Student: Which surface of the target, a cupin type-2 domain-containing protein, does this 71-residue minibinder cover?

The target sequence is: MDQNPVERVTLASLDLGDAARFSAVDVRRITIAPSIHPGAHWHDGPVFGVVESGSVHFRVGDQDEVILRSGDTFFEPGNATITRFDATNEGVTFLAWFPHPTGADPELTMGEFPPQDSTTPTAPRAR

The starting binder is: QITVESLKLSYDPSMSEREKLAMLREQLREIIQIAENARPTNPQSREGQKEMLRYFRDNLEEVERRMREAQ

Predicted starting complex, target first:
């Protein structure tokens, strides 16, 4: 009953120490089951990928949508809404590289960037 | 389901800075080769390939610079 429509496997983690703009790169193989549409999301850093099999609808912001297939690459800019990353009826499997600071897990945030702030003064906020 | 073997991290705490950099250099070279072998079929895919190559090539140059300084 409870199927996980998205499977993530972390294949490797590169550690650059304090090099450059990142000190680790996670590599994941991700499979999205046929016709599963995870919804809009964003990351706080860049993501790079290559489709291994199947196909996926891909759109950044309001750019034209494309279908990515085996051998196609993609770039998800940090702090930008990925408005579509939905498997076709073939499903999709791809490799993804997530550069990030050492000790942080790469994170995907569902929804649109920027996230909306509450303007209601009575809303409590824990530290 | 894992369909590709994981990268084996031979990260030994006793490794020198140069040895750590050499391992990272080889991993960056592999990423670059994957991107060079991509076959983009549309403008968004070509942009992805360009950004991937630029990003990891810049970092490879930094790693190589640090290896020269670590001698």
């Amino acid at each position: 009953m409870d199927q996980n429509p998205v499977e993530r496997v972390t294949l490797a983690s590169l550690d650059l120490g304090d090099a450059a703009r990142f000190s680790a790169v996670d590599v994941r193989r991700i499979t999205i089951a046929p016709s599963i549409h995870p919804g809009a999301h964003w990351h706080d850093g860049p993501v790079f990928g290559v489709v291994e099999s199947g196909s996926v609808h891909f759109r950044v912001g309001d750019q034209d949508e494309v279908i990515l297939r085996s051998g196609d690459t993609f770039f998800e800019p940090g702090n930008a809404t990925i408005t579509r990353f939905d498997a076709t009826n073939e499903g999709v499997t791809f490799l993804a590289w997530f550069p990030h600071p050492t000790g942080a897990d790469p994170e995907l945030t569902m929804g649109e960037f920027p996230p909306q702030d509450s303007t209601t003064p009575t809303a409590p906020r824990a530290r | 389901q894992i369909t590709v073997e994981s990268l084996k991290l031979s990260y030994d705490p006793s490794m020198s800075e140069r040895e750590k950099l050499a391992m990272l250099r080889e991993q960056l070279r592999e990423i670059i080769q994957i991107a060079e072998n991509a076959r983009p079929t549309n403008p968004q895919s070509r942009e992805g390939q360009k950004e991937m190559l630029r990003y990891f090539r810049d970092n490879l140059e930094e790693v190589e610079r640090r290896m020269r300084e670590a001698q």

Tutor: Mostly a face of beta strands. The binder's helices lie over target Phe48, Phe75 and Trp97, while the connecting loop and the start of the second helix hydrogen-bond along target Gly71 to Thr73. All structures and binding changes here are computed predictions, not observations. Each mutant is compared with the reference, the best design so far, and residues are the binder's unless I say target.

Student: What does p.Ala38Ile do?

Tutor: Loop residue Ala38 grazes target Gly71 and Thr73. The substitution is predicted to be severely damaging. No reliable bound arrangement emerges, perhaps because a larger side chain crowds the loop.

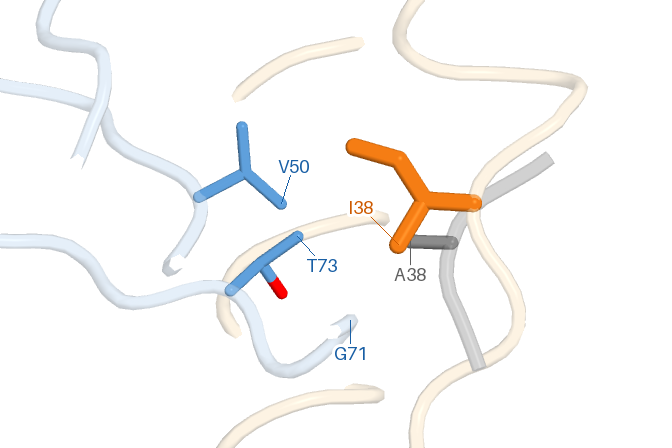
The p.Ala38Ile site, with the old side chain gray, the new one orange, and target Val50, Gly71 and Thr73 blue. Here and below, any dashes link polar atoms that lie close in one sampled model; the discussion ignores those that don't recur across predictions.

Student: And p.Ile31Phe, p.Gly48Leu and p.Met52Val together?

Tutor: Ile31, in the first helix, meets target Trp97. In the second, Gly48 skims target Thr73 to Phe75, and Met52 rests on target Phe48, Val50 and Trp97. This mutant is predicted to be very damaging. It cannot be placed confidently, and no single substitution can be blamed.

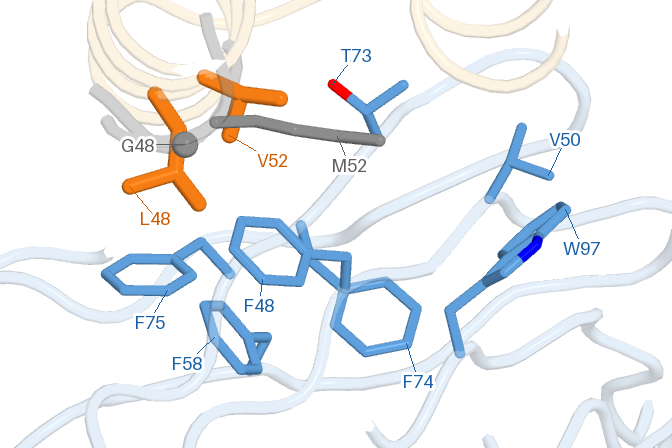
Substitutions p.Met52Val and p.Gly48Leu beside target Phe48, Phe75 and Trp97.

Student: What about p.Leu9Val, p.Met52Trp and p.Phe56Ile?

Tutor: Loop residue Leu9 has no lasting contact, while Met52 and its helix neighbor Phe56 share target Phe48 and Trp97. The combination is predicted to be severely damaging. The binder shifts: Val9 brushes target Val25, Trp52 keeps only target Phe48, and Ile56 disengages. Reshaping this hydrophobic patch probably spoils its fit.

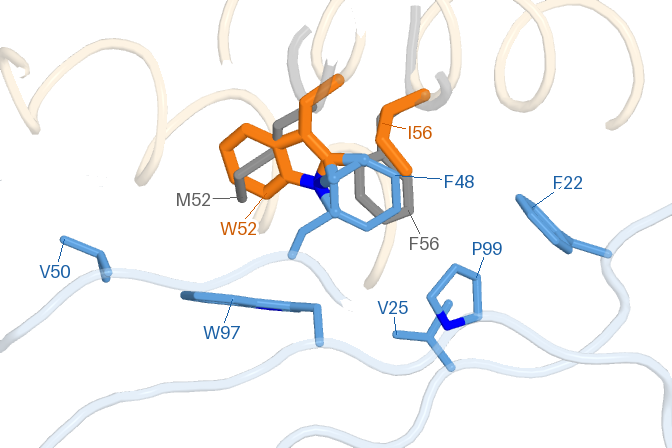
Substitutions p.Met52Trp and p.Phe56Ile with target Phe48, Val50 and Trp97.

Student: How does p.Ala38Trp fare?

Tutor: Replacing that alanine near target Gly71 and Thr73 is again predicted to be very damaging. Tryptophan reaches target Gly49, Val50, Thr73 and Trp97, but the binder moves and Arg39 loses its backbone hydrogen bond to target Gly71. Bulk here seems to displace the loop.

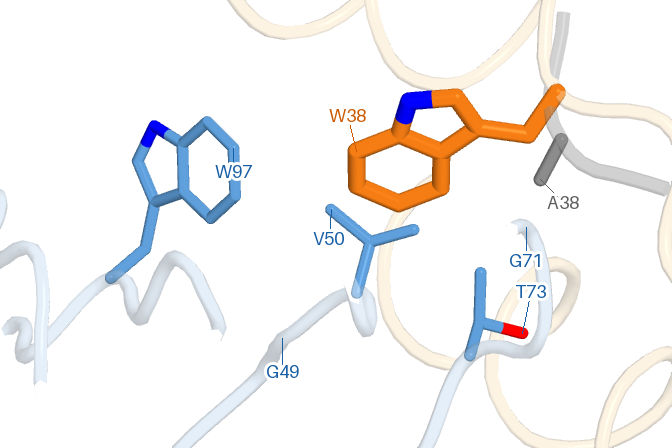
Substitution p.Ala38Trp among target Gly49, Val50, Thr73 and Trp97.

Student: Suppose we combine p.Leu24Asn, p.Thr41Tyr and p.Gly48Met?

Tutor: Leu24, in the first helix, touches target Leu14, loop residue Thr41 hydrogen-bonds to target Asp72, and Gly48 lies near target Phe74. Together they are predicted to be severely damaging, with no dependable complex. Lost contacts or crowding could be responsible.

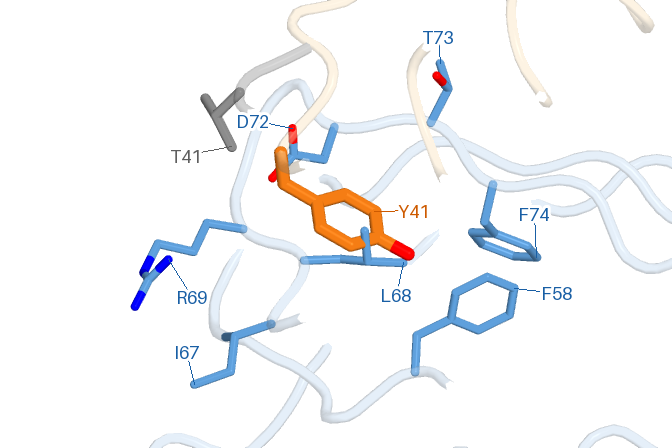
Substitution p.Thr41Tyr, overlaid on the reference pose, near target Arg69 and Asp72.

Student: And p.Asn42Glu, p.Ser45Tyr and p.Gln49His?

Tutor: Loop residue Asn42 leans on target Val66. In the second helix, Ser45 hydrogen-bonds to target Asp72 and Thr73, and Gln49 also engages that threonine. This set is predicted to be highly damaging. Its placement is uncertain; tyrosine may not fit the serine's polar niche.

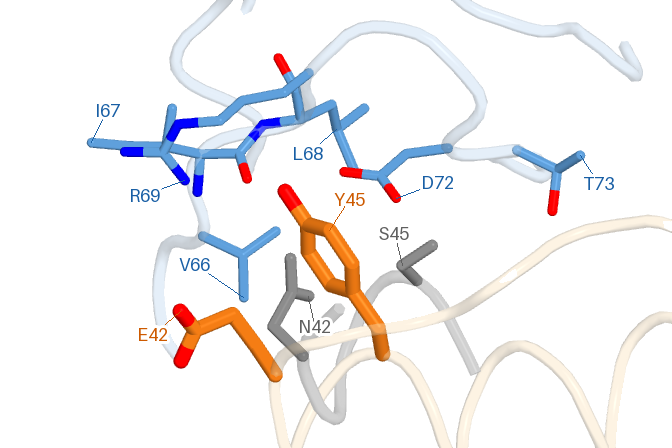
Substitutions p.Ser45Tyr and p.Asn42Glu with target Val66, Asp72 and Thr73.

Student: What happens with p.Ile34Leu?

Tutor: Ile34, in the first helix, sits against target Trp97. Leucine is predicted to be damaging. It touches the same ring, so the contacts do not explain the loss.

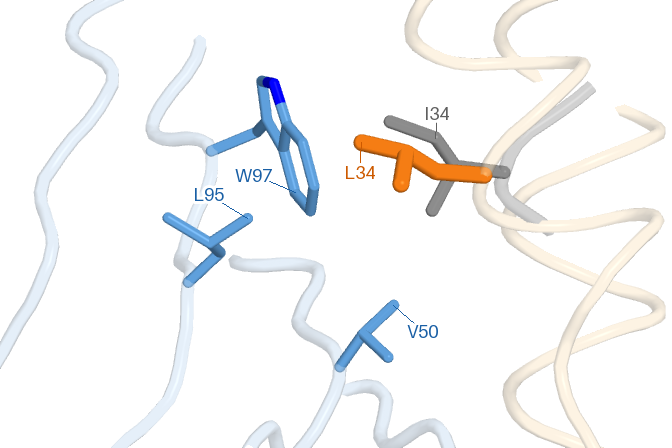
Substitution p.Ile34Leu beside target Val50, Leu95 and Trp97.

Student: What of p.Gly48His, p.Phe56Ala and p.Arg66Asp?

Tutor: Gly48 skims target Thr73 to Phe75, Phe56 meets target Phe48 and Trp97, and Arg66, late in the second helix, grazes target Leu16. The mutant is predicted to be severely damaging. No convincing pose results, possibly because histidine adds crowding while alanine removes aromatic packing.

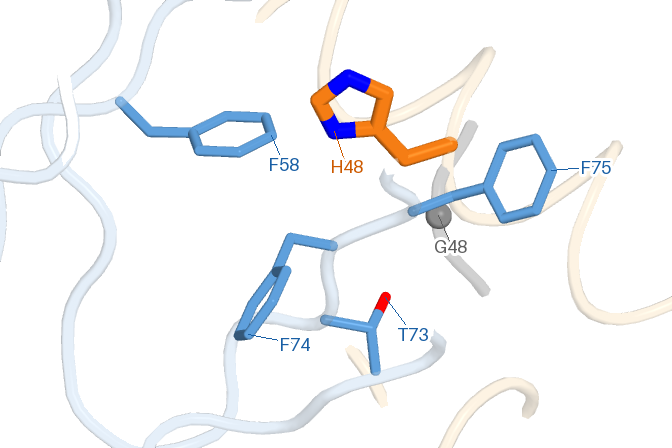
Substitution p.Gly48His facing target Thr73, Phe74 and Phe75.

Student: And p.Gly48Ser?

Tutor: Glycine, lacking a side chain, makes only glancing contact with that target strand. Serine is predicted to be advantageous, and this mutant becomes the reference. Ser48 nestles against target Thr73 and Phe74 and hydrogen-bonds to the backbone of target Phe75. The binder shifts, bringing Leu7 onto target Arg29, and Leu28 and Phe56 onto target Phe22. A small polar group probably fills a gap too tight for larger ones.

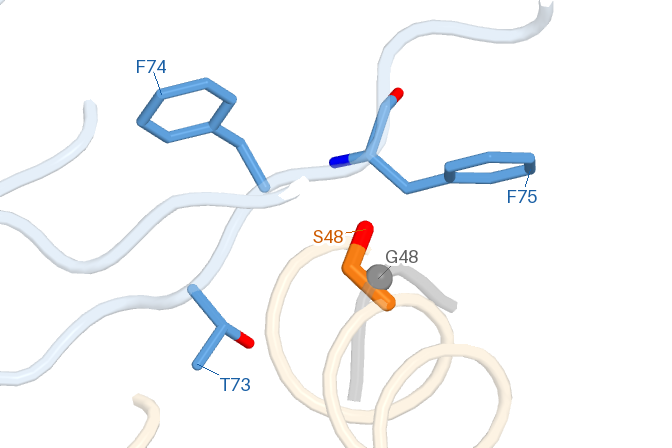
Substitution p.Gly48Ser facing target Thr73, Phe74 and Phe75.

Student: From there, what do p.Ser45Tyr, p.Ser48Tyr and p.Arg66Phe do?

Tutor: The serines hold target Asp72 to Phe75, and Arg66 now contacts target Asp15 and Leu16. Replacing all three is predicted to be very damaging. The binder finds no trustworthy position, plausibly because two rings cannot occupy the serines' space.

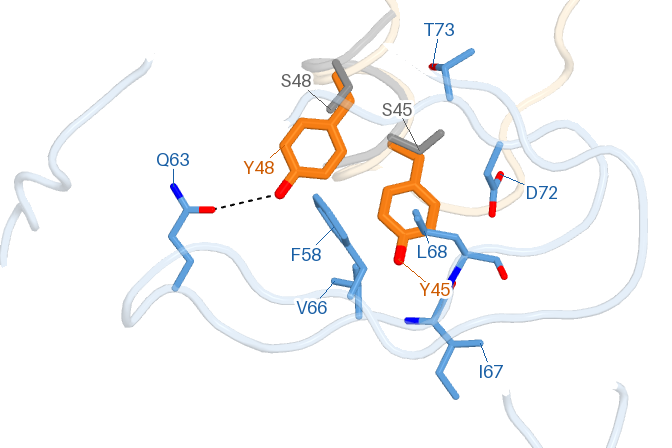
Substitutions p.Ser45Tyr and p.Ser48Tyr near target Phe58, Val66, Asp72 and Thr73.

Student: How about p.Glu5Pro?

Tutor: Glu5, in the binder's strand, pairs backbone to backbone with target Arg29. Proline is predicted to be damaging. That contact disappears, the binder shifts, and Gln1 and Ile2 lose contacts too. Proline lacks an amide hydrogen, which likely disrupts strand pairing.

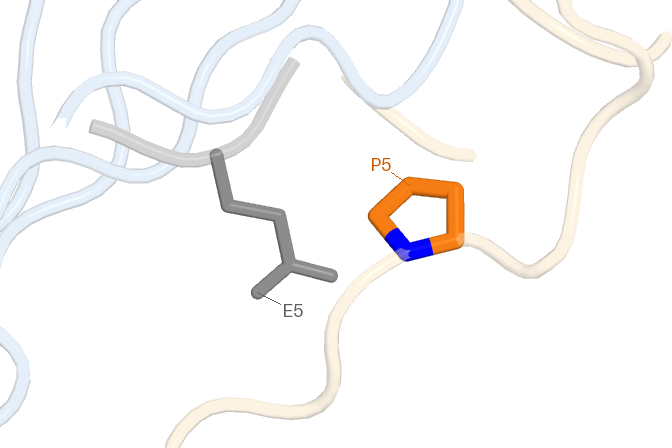
Substitution p.Glu5Pro, with the reference binder overlaid on the new pose.

Student: And p.Ile31Gln, p.Glu51Lys and p.Glu62Gln?

Tutor: Ile31 touches target Trp97, while Glu51 and Glu62, in the second helix, touch target Phe75 and Leu16 respectively. This trio is predicted to be severely damaging. Gln31 and Lys51 keep their partners, but the pose changes, Gln62 lets go, and Leu7 stops packing against target Arg29. Polarity at 31 or charge reversal at 51 might contribute.

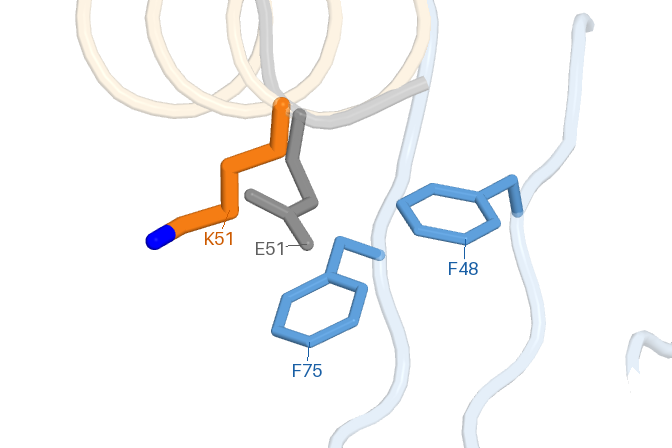
Substitution p.Glu51Lys with target Phe48 and Phe75.

Student: What does p.Ile2Ala change?

Tutor: Ile2, on the strand, lies against target Ile32 and Pro38. Shortening it is predicted to be damaging. Alanine holds neither, and the shifted binder loses backbone bonds to target Thr31 and Ala33. The larger side chain probably anchors the strand's end.

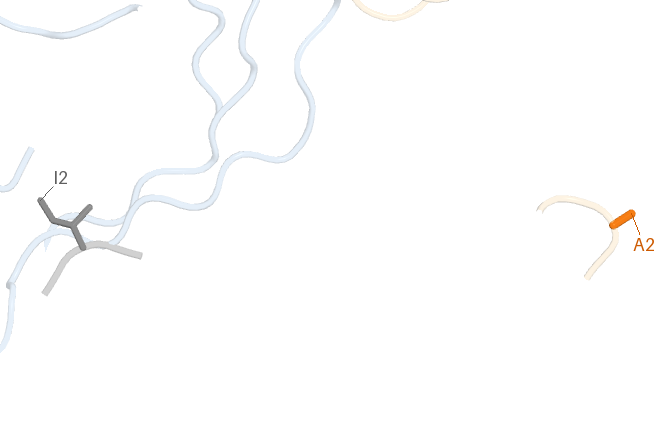
Substitution p.Ile2Ala, with the reference binder overlaid on the new pose.

Student: What about p.Leu7Phe, p.Leu28Ile and p.Glu51Ile?

Tutor: Strand residue Leu7 contacts target Val27 and Arg29, Leu28 in the first helix meets target Phe22, and Glu51 meets target Phe75. The combination is predicted to be advantageous, and all three enter the reference. Phe7 keeps its backbone bond and packing with target Val27 only, Ile28 loses contact, and Ile51 stays on target Phe75. Isoleucine may suit that ring better than a charged residue, but the credit cannot be divided.

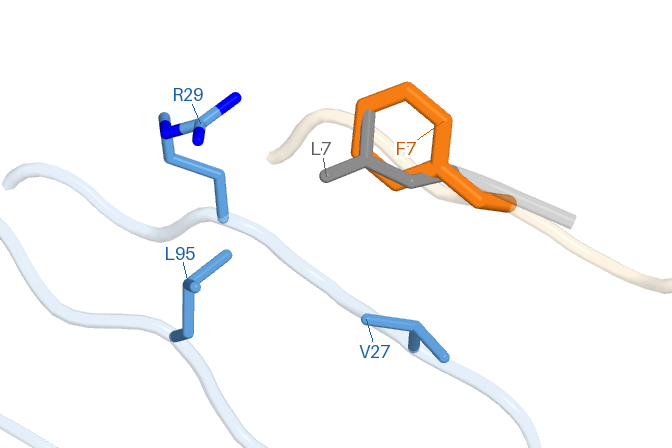
Substitution p.Leu7Phe beside target Val27, Arg29 and Leu95.

Student: And p.Glu5Pro with p.Ser6Asn and p.Tyr55Phe?

Tutor: Glu5 has both a backbone bond and a salt bridge to target Arg29, Ser6 brushes target Val27 and Arg28, and Tyr55, in the second helix, meets target Pro46, Phe48 and Pro99. This mutant is predicted to be damaging. Pro5 hardly reaches the target, Asn6 disengages, and Ile2 and Val4 lose packing, while Phe55 trades target Pro46 for target Phe22. Proline is the likely culprit, given its effect alone.

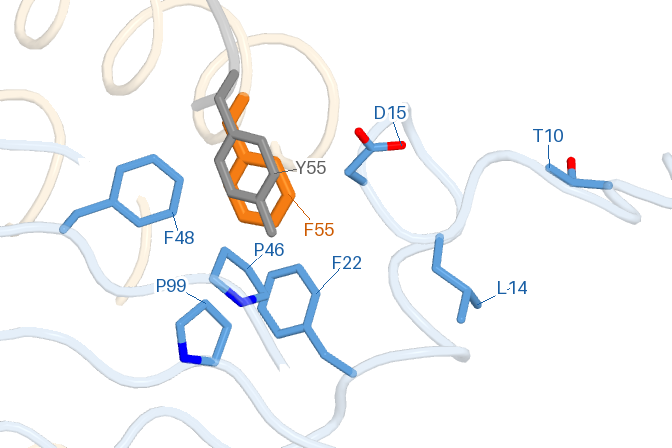
Substitution p.Tyr55Phe among target Phe22, Pro46, Phe48 and Pro99.

Student: What does p.Leu9Val do alone?

Tutor: Leu9 has no persistent partner on the target. Valine is predicted to be tolerated, with essentially no change, so the reference stays. It makes no lasting contact either, suggesting that the earlier mutant containing it suffered from p.Met52Trp, p.Phe56Ile or both.

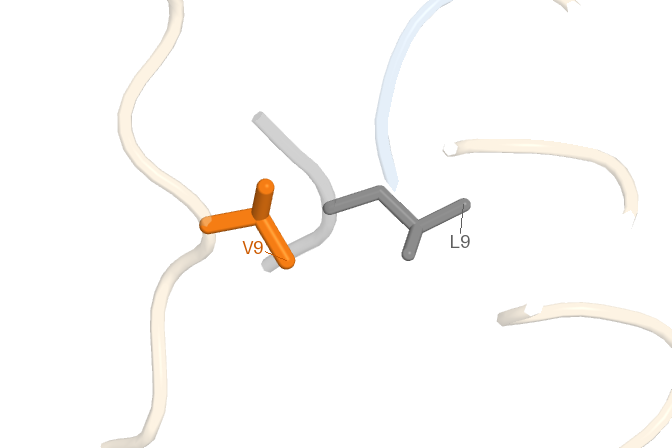
Substitution p.Leu9Val in close-up.

Student: And p.Ser45Arg?

Tutor: Ser45 hydrogen-bonds to target Asp72 and Thr73. Arginine is predicted to be damaging. It rests against target Leu68 and Asp72 but keeps only the bond to the target Thr73 backbone, and packing by Gln44 and Ser48 suffers. Compact hydrogen bonding apparently matters more than a charge opposite to the aspartate's.

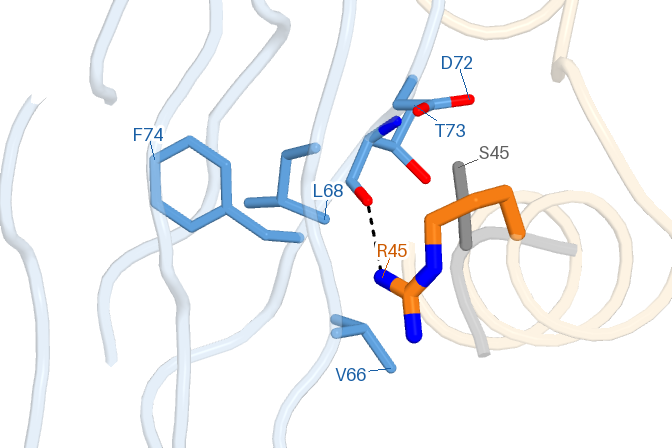
Substitution p.Ser45Arg near target Leu68, Asp72 and Thr73.

Student: How do p.Ile2Val, p.Ile31Phe and p.Thr41Tyr fare?

Tutor: Ile2 touches target Ile32 and Pro38, Ile31 touches target Val25 and Trp97, and Thr41 bonds to target Asp72. The set is predicted to be severely damaging. Val2 loses target Pro38, Phe31 swaps target Val25 for target Phe48, and the Tyr41 side chain bonds to target Arg69 instead. Asn42 gains a bond to target Asp72, which seemingly cannot offset these changes.

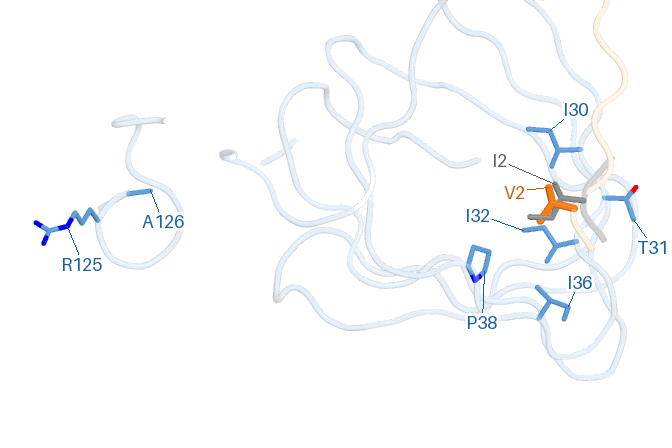
Substitution p.Ile2Val beside target Ile32, Ile36 and Pro38.

Student: Which design is best overall?

Tutor: The one carrying p.Gly48Ser, p.Leu7Phe, p.Leu28Ile and p.Glu51Ile. Relative to the start, that set is predicted to be strongly advantageous, and the interface is modelled with confidence.

Its sequence is: QITVESFKLSYDPSMSEREKLAMLREQIREIIQIAENARPTNPQSRESQKIMLRYFRDNLEEVERRMREAQ

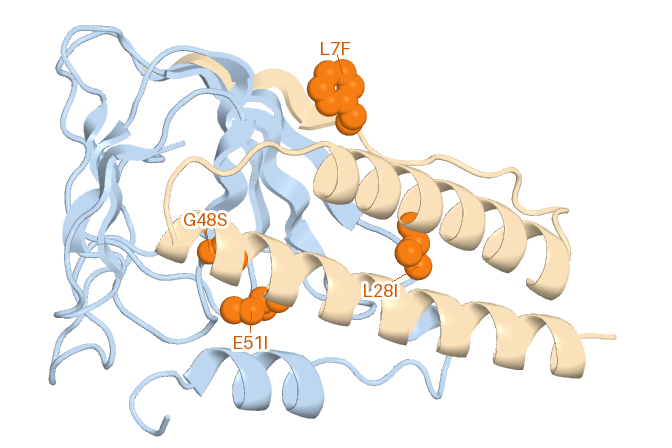
The whole final complex, with the target pale blue, the binder pale orange and the substituted side chains as orange spheres.

Student: So what does this target want from a binder?

Tutor: The predictions favor three features. One is a strand paired with target Val27 to Ala33, with a sizeable hydrophobic residue such as Ile2 at its end and Glu5 opposite target Arg29. Another is compact polar side chains, Thr41, Ser45 and Ser48, along target Asp72 to Phe74, with a small Ala38 nearby. The third is hydrophobic cover for the target's rings: Ile31, Ile34 and Met52 on target Trp97; Met52, Tyr55 and Phe56 on target Phe48; and Ile51 on target Phe75.

They disfavor proline at 5, alanine at 2, bulk at 38 or 45, and even leucine at 34. Large residues at 41 or 48 and replacements at 31, 52 or 56 also look risky, though that evidence comes only from combined substitutions.